Edits to a minibinder against a MerR HTH family regulatory protein

The target is a MerR HTH family regulatory protein from Bacteroidota.

Target sequence, possibly a single domain: MDTSKNISVAQCCTYYKIETTFVQSLNDYGLITLTQTEEEYFIDYDQLADLERFVHLHYDMDINLEGIEAITHLLNRVHDLQHEVKQLRRELGHGK

Starting binder sequence: SISANEFRRRIMETYAAALEKVKNGEASEEAKQEALAAVRKAMEEYPGGEEELRGFSWEDVKERIEEAFAQ

Predicted complex (target, then binder):
């Protein structure tokens, strides 16, 4: 794990003006993975786009954690289907 | 050029550092301008623009930094 690519949960919460308990809840639901070092929690910066989306869904759209989990599962399925469509289109174009 | 997530990280770290300086009594106009310059540099390196990143427009970040130094 490349620790130079991490940012602390505290810094994220400070910037977004959110509670650390929300981020912990995301971790409890398996929506965000946290790493702990010396009693401080860190998030890999590759997850920042996901965190931003979850913050928006919860604080701006009033969607609870269960709703965010459902939305995330549906988005993952959409992404999988989009990938499959792209692969099938490539195979058809290649076959020409 | 830097990724959207690297851009987010750099902005958040710059803001956290500015808050720490104010908290420690090290706030100055020079420290404020240094923080703003770091933000400008990150924005020049991120070609995707502000409109794709919620809360990271120049106006958003500038306001946060200026509020931190205004006490």
């Amino acid at each position: 794990m490349d620790t130079s690519k991490n940012i602390s949960v505290a810094q994220c919460c400070t910037y977004y003006k959110i509670e650390t308990t929300f981020v912990q809840s995301l971790n409890d639901y398996g929506l965000i993975t946290l790493t702990q070092t010396e009693e401080e929690y860190f998030i890999d910066y590759d997850q920042l786009a996901d965190l931003e989306r979850f913050v928006h869904l919860h604080y701006d759209m009033d969607i609870n954690l269960e709703g965010i989990e459902a939305i995330t599962h549906l988005l993952n399925r959409v992404h999988d289907l989009q990938h499959e469509v792209k692969q099938l289109r490539r195979e058809l174009g290649h076959g020409k | 050029s830097i990724s959207a997530n690297e851009f987010r990280r750099r902005i958040m770290e710059t803001y956290a550092a500015a808050l720490e300086k104010v908290k420690n009594g090290e706030a100055s106009e020079e420290a404020k301008q240094e923080a703003l310059a770091a933000v400008r540099k990150a924005m020049e390196e991120y070609p995707g623009g502000e409109e794709e990143l919620r809360g990271f427009s120049w106006e958003d970040v500038k306001e946060r930094i200026e509020e931190a130094f205004a006490q």

All structures and outcomes here are computed, and none comes from measurement.

Round 1. Y15D is predicted to bind far worse than the starting design, with no reliable placement on the target. The binder's Y15, in helix 1, lies against target T14 and Y15. Aspartate replaces a broad ring with a short, charged group, probably a poor partner for this largely uncharged surface.

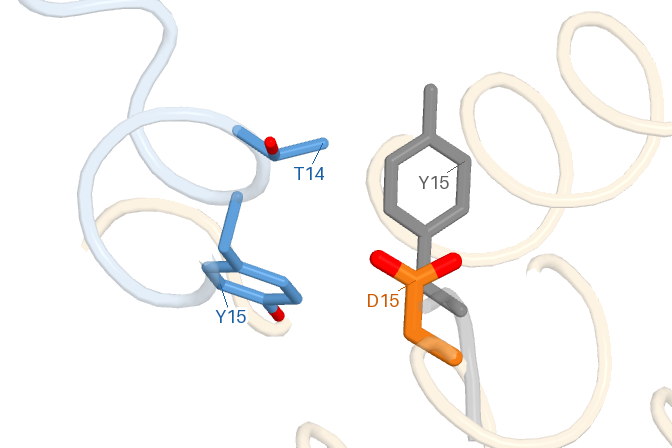
Y15D beside target T14 and Y15, with the old side chain gray, the new one orange and target residues blue. These views use one predicted model apiece and draw its polar contacts as dashes; the text goes by what most predictions agree on, which may be fewer bonds.

Round 2. With R64I, predicted affinity falls sharply and the binding mode becomes uncertain. The binder's R64, in helix 3, rests against target Y15 and hydrogen-bonds to its backbone, close to the like charge of target K17. Branched, wholly nonpolar isoleucine may fit this partly polar spot badly.

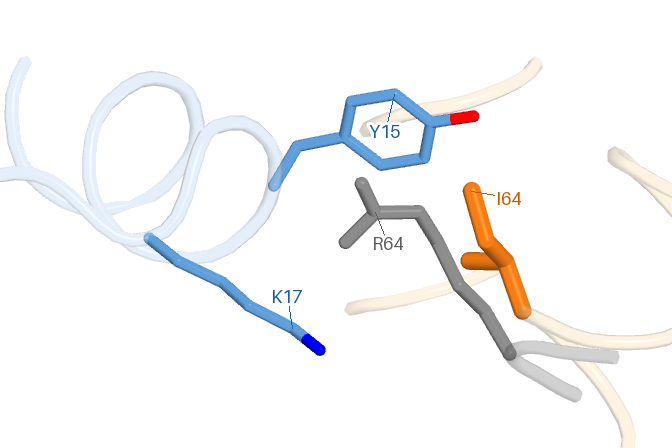
R64I, laid onto the earlier design's pose, near target Y15 and K17.

Round 3. R64H is predicted to improve binding and becomes the current lead. Histidine keeps the contact and backbone hydrogen bond with target Y15, without the like-charge pairing with target K17. Helix 1 also changes partners: binder M12 gains target Y45 and L48, and binder A16 gains target I7, while binder N5 loses its hydrogen bonds to the backbone of target Y45 and D46. The benefit may therefore arise partly away from the edit.

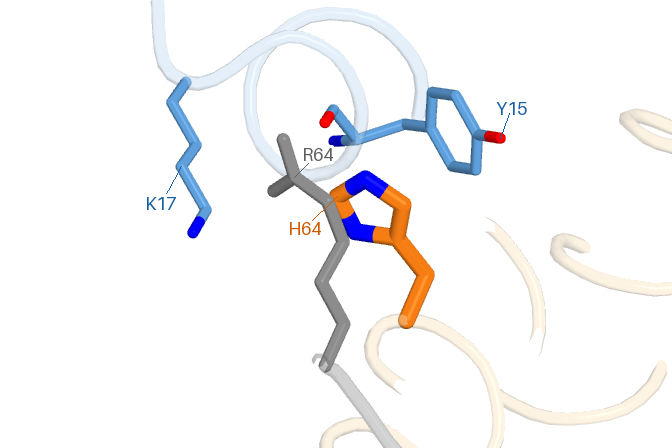
R64H near target Y15 and K17.

Round 4. For Y15F, the predicted effect is strongly negative, and no dependable complex emerges. In the current lead, binder Y15 touches target Y15 and makes no hydrogen bond to the target. Phenylalanine keeps the ring and removes only the hydroxyl, so the contacts do not explain the loss.

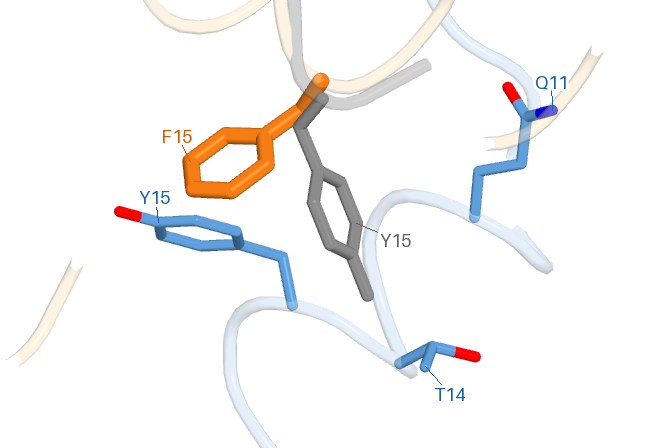
Y15F, laid onto the earlier design's pose, with target Q11, T14 and Y15.

Round 5. M12F/A16I is predicted to bind worse. In helix 1, binder F12 keeps the methionine's contacts with target I7, Y15, Y45 and L48 and adds target Y16. Binder I16 keeps target I7 and reaches target Q11, which binder L19 no longer touches. The bulkier pair may crowd the interface despite the added contacts, although neither edit can be blamed individually.

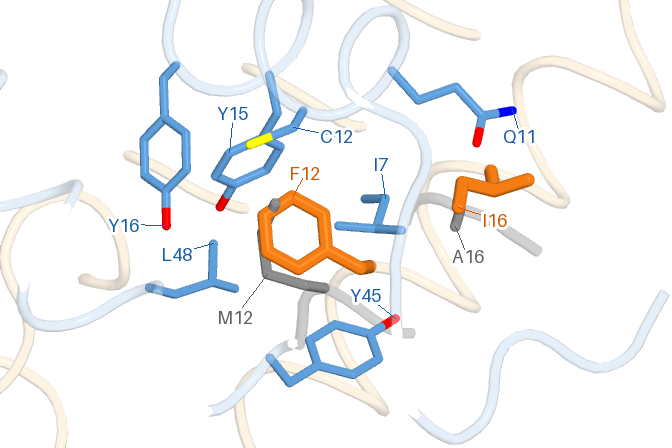
M12F/A16I among target I7, Q11, Y15, Y16, Y45 and L48.

Round 6. Predicted affinity rises with N5Q/F56Y, and both edits enter the current lead. Binder N5, in helix 1, only grazes target A49, whereas the longer glutamine meets target D46. In the binder's loop, F56 lies against target Y15, Y16 and E52; tyrosine stays against E52 and hydrogen-bonds to both Y16 and E52. Elsewhere, binder Y15 regains target T14, and binder G55 loses its backbone hydrogen bond to target Y15. The new hydroxyl plausibly helps, but this round does not separate the edits.

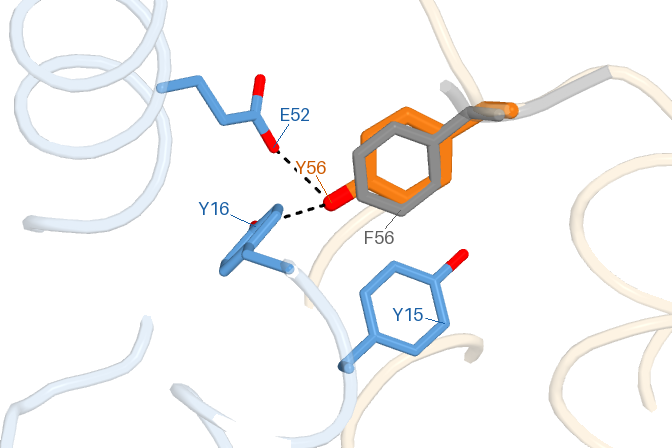
F56Y with target Y15, Y16 and E52.

Round 7. A16W/Y56N is predicted to impair binding severely, leaving the binder's position in doubt. Binder A16 sits against target I7, where tryptophan may be too large. Asparagine at binder position 56 is polar, but it lacks the ring and probably the reach to bridge target Y16 and E52. Either edit could be responsible.

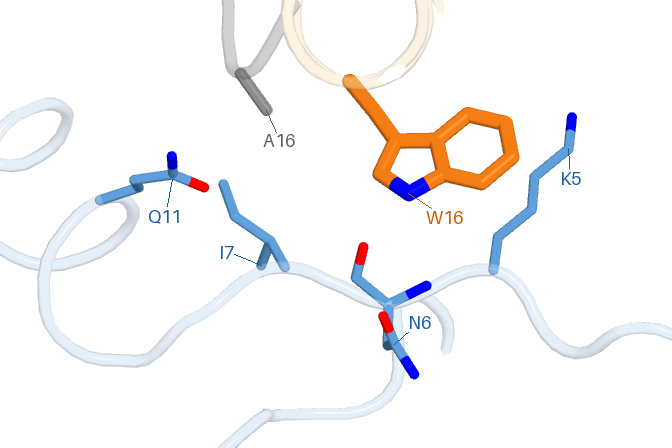
A16W near target K5, N6, I7 and Q11.

Round 8. Y15F/H64K is predicted to bind better, and the pair is carried into the current lead. Binder F15 touches target T14 and Y15 just as the tyrosine does. Binder K64 stays against target Y15 but gives up the histidine's backbone hydrogen bond, while binder Y56 gains contact with target Y15. That hydrogen bond thus appears dispensable, and a positive side chain acceptable. The contrast with round 4 suggests that the effect of Y15F depends on H64K, the round 6 edits, or both.

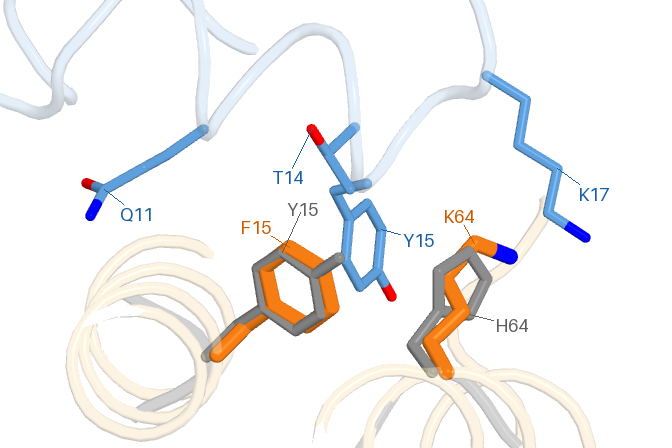
Y15F/H64K with target Q11, T14, Y15 and K17.

Round 9. Q5E/M12L has a large negative predicted effect and yields no trustworthy binding mode. Binder Q5 touches target D46, so glutamate would bring like charges together. Binder M12 now lies among target I7, C12, Y15, Y45 and L48, a pocket that shorter, branched leucine may fill less well. The two possible costs cannot be separated.

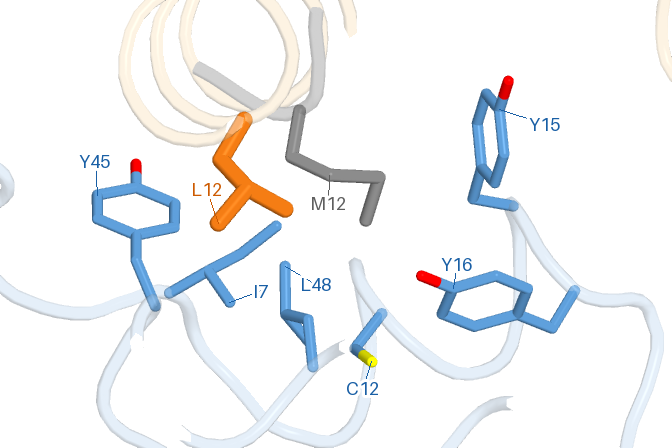
M12L, laid onto the earlier design's pose, among target I7, C12, Y15, Y45 and L48.

Round 10. Under E13Q/A16E, predicted affinity drops steeply and the complex is poorly defined. Binder E13, in helix 1, only brushes target T3 and Y45. Glutamate at binder position 16 would put a larger, charged group against nonpolar target I7, which seems the likelier problem, though it is not tested alone.

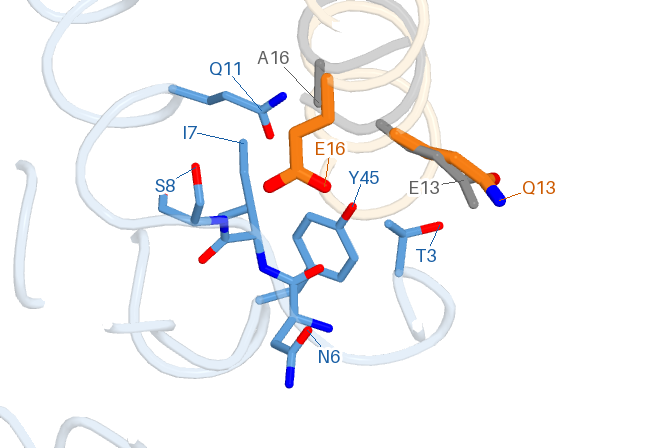
E13Q/A16E, laid onto the earlier design's pose, near target T3, I7, Q11 and Y45.

Round 11. E13A/K64R is predicted to bind much worse, without a credible docked arrangement. Alanine removes the charge of binder E13, which has only marginal target contacts. Arginine restores the starting residue where binder K64 meets target Y15. Lysine is also positive, so repulsion from target K17 is an incomplete explanation; arginine's bulkier tip or the loss of E13 may matter.

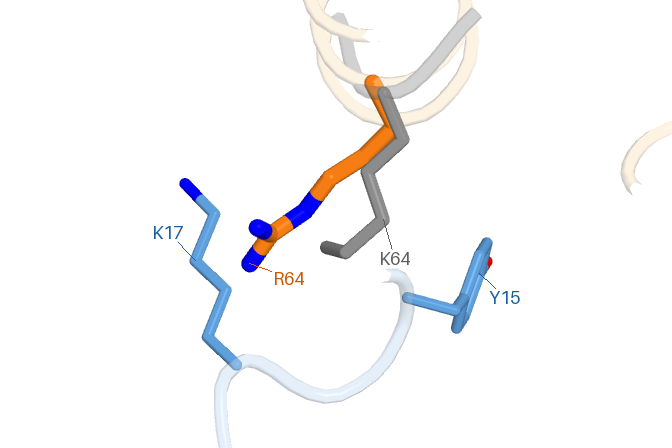
K64R, laid onto the earlier design's pose, near target Y15 and K17.

Round 12. Y56F is predicted to impair binding greatly, and the placement is unreliable. The edit removes only the hydroxyl of binder Y56, the residue that hydrogen-bonds to target Y16 and E52. The current lead therefore appears to depend on those bonds, even though earlier designs dock with phenylalanine here.

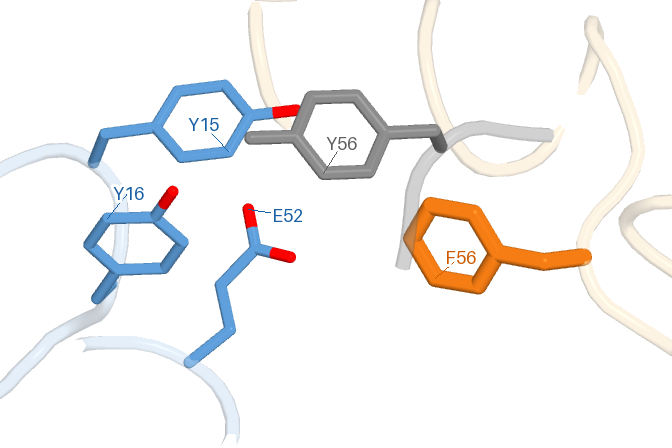
Y56F, laid onto the earlier design's pose, with target Y15, Y16 and E52.

Round 13. The predicted effect of R9K is markedly negative, with no settled binding mode. Binder R9, in helix 1, lies against target Y45. Lysine keeps the charge, so the loss may reflect shape: arginine's flat guanidinium group offers an aromatic ring more surface than lysine's amine does.

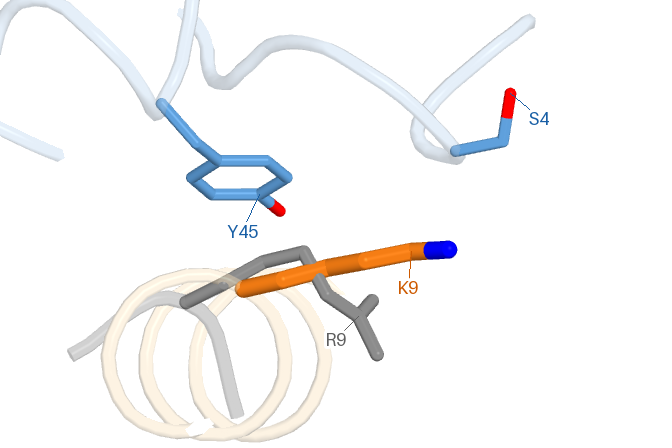
R9K, laid onto the earlier design's pose, near target S4 and Y45.

Round 14. Predicted affinity falls substantially with R54K/E67A, and the model cannot place the binder with confidence. Binder R54, in the loop, makes only glancing contact with target H56. Binder E67, in helix 3, forms a salt bridge with target K17 that alanine cannot make. Losing that bridge is the more obvious cost, but the edits are not separated.

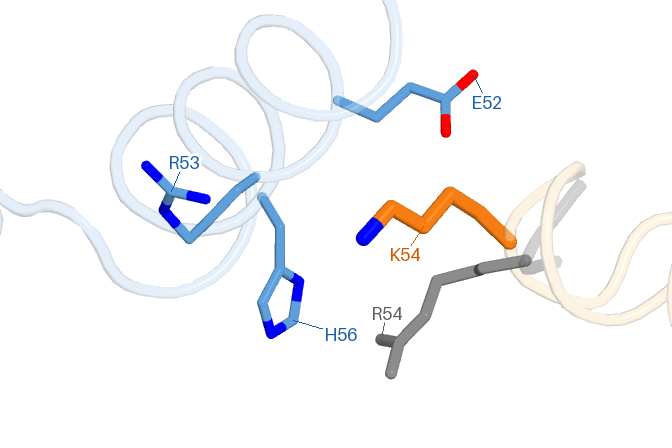
R54K, laid onto the earlier design's pose, near target E52, R53 and H56.

Round 15. M12Q/L19I is predicted to bind far worse, and its docking is uncertain. Glutamine at binder position 12 would bring a polar amide into the largely nonpolar pocket around target I7, C12 and L48. Binder L19, in helix 1, rests against target Q11 and T14, and isoleucine branches closer to the backbone. Either change could disturb the fit.

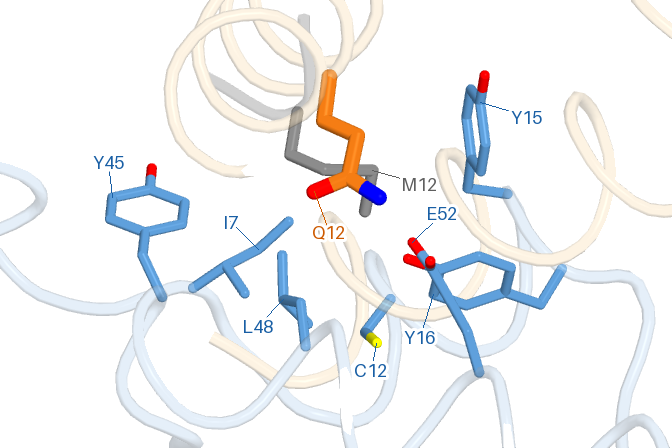
M12Q, laid onto the earlier design's pose, among target I7, C12, Y15, Y45 and L48.

Round 16. F15L/E20H is predicted to impair binding heavily, with no convincing complex. Leucine removes the binder ring that covers target T14 and Y15. Histidine may not reproduce the hydrogen bond from binder E20, in helix 1, to target Q11. The share of each edit is unknown.

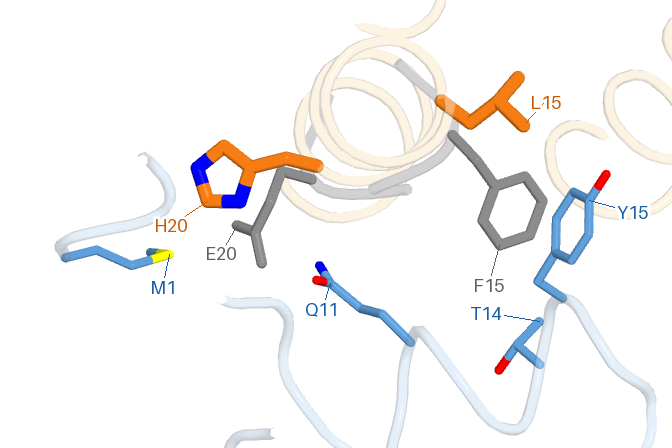
F15L/E20H, laid onto the earlier design's pose, with target Q11, T14 and Y15.

The best design overall is that of round 8, which differs from the start by N5Q/Y15F/F56Y/R64K. It is predicted to bind far better than the starting design, and its interface is modelled with confidence.

Final binder sequence: SISAQEFRRRIMETFAAALEKVKNGEASEEAKQEALAAVRKAMEEYPGGEEELRGYSWEDVKEKIEEAFAQ

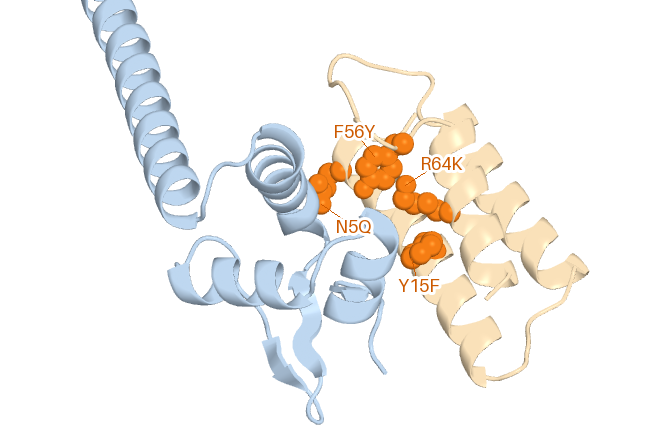
The whole final complex, with the target pale blue, the binder pale orange and side chains that differ from the start as orange spheres.

The predictions favor a binder that surrounds target Y15, here with I11, M12, F15, Y56 and K64. In helix 1, they favor flexible, nonpolar methionine at position 12 for the pocket formed by target I7, C12, Y15, Y45 and L48. They also favor an aromatic ring at 15, small alanine at 16 against target I7, and arginine at 9 against target Y45. The loop is best served by tyrosine at 56, bonding to target Y16 and E52. At binder position 64, histidine or lysine features in the improved designs.

Around this core, binder R8 and E67 form salt bridges with target E52 and K17, respectively. Binder Q5 meets target D46, binder L19 covers target Q11 and T14, and binder E20 hydrogen-bonds to target Q11. None of these residues is edited alone, so their individual value is less certain.

The clearest binder edits to avoid, each unfavorable alone in the design tested, are aspartate at 15, isoleucine at 64, lysine at 9 and loss of the hydroxyl at 56. Paired edits also argue against bulk or charge at 16 and against replacing M12. Even conservative edits can carry large predicted costs, and Y15F shows that their effect can depend on the rest of the binder.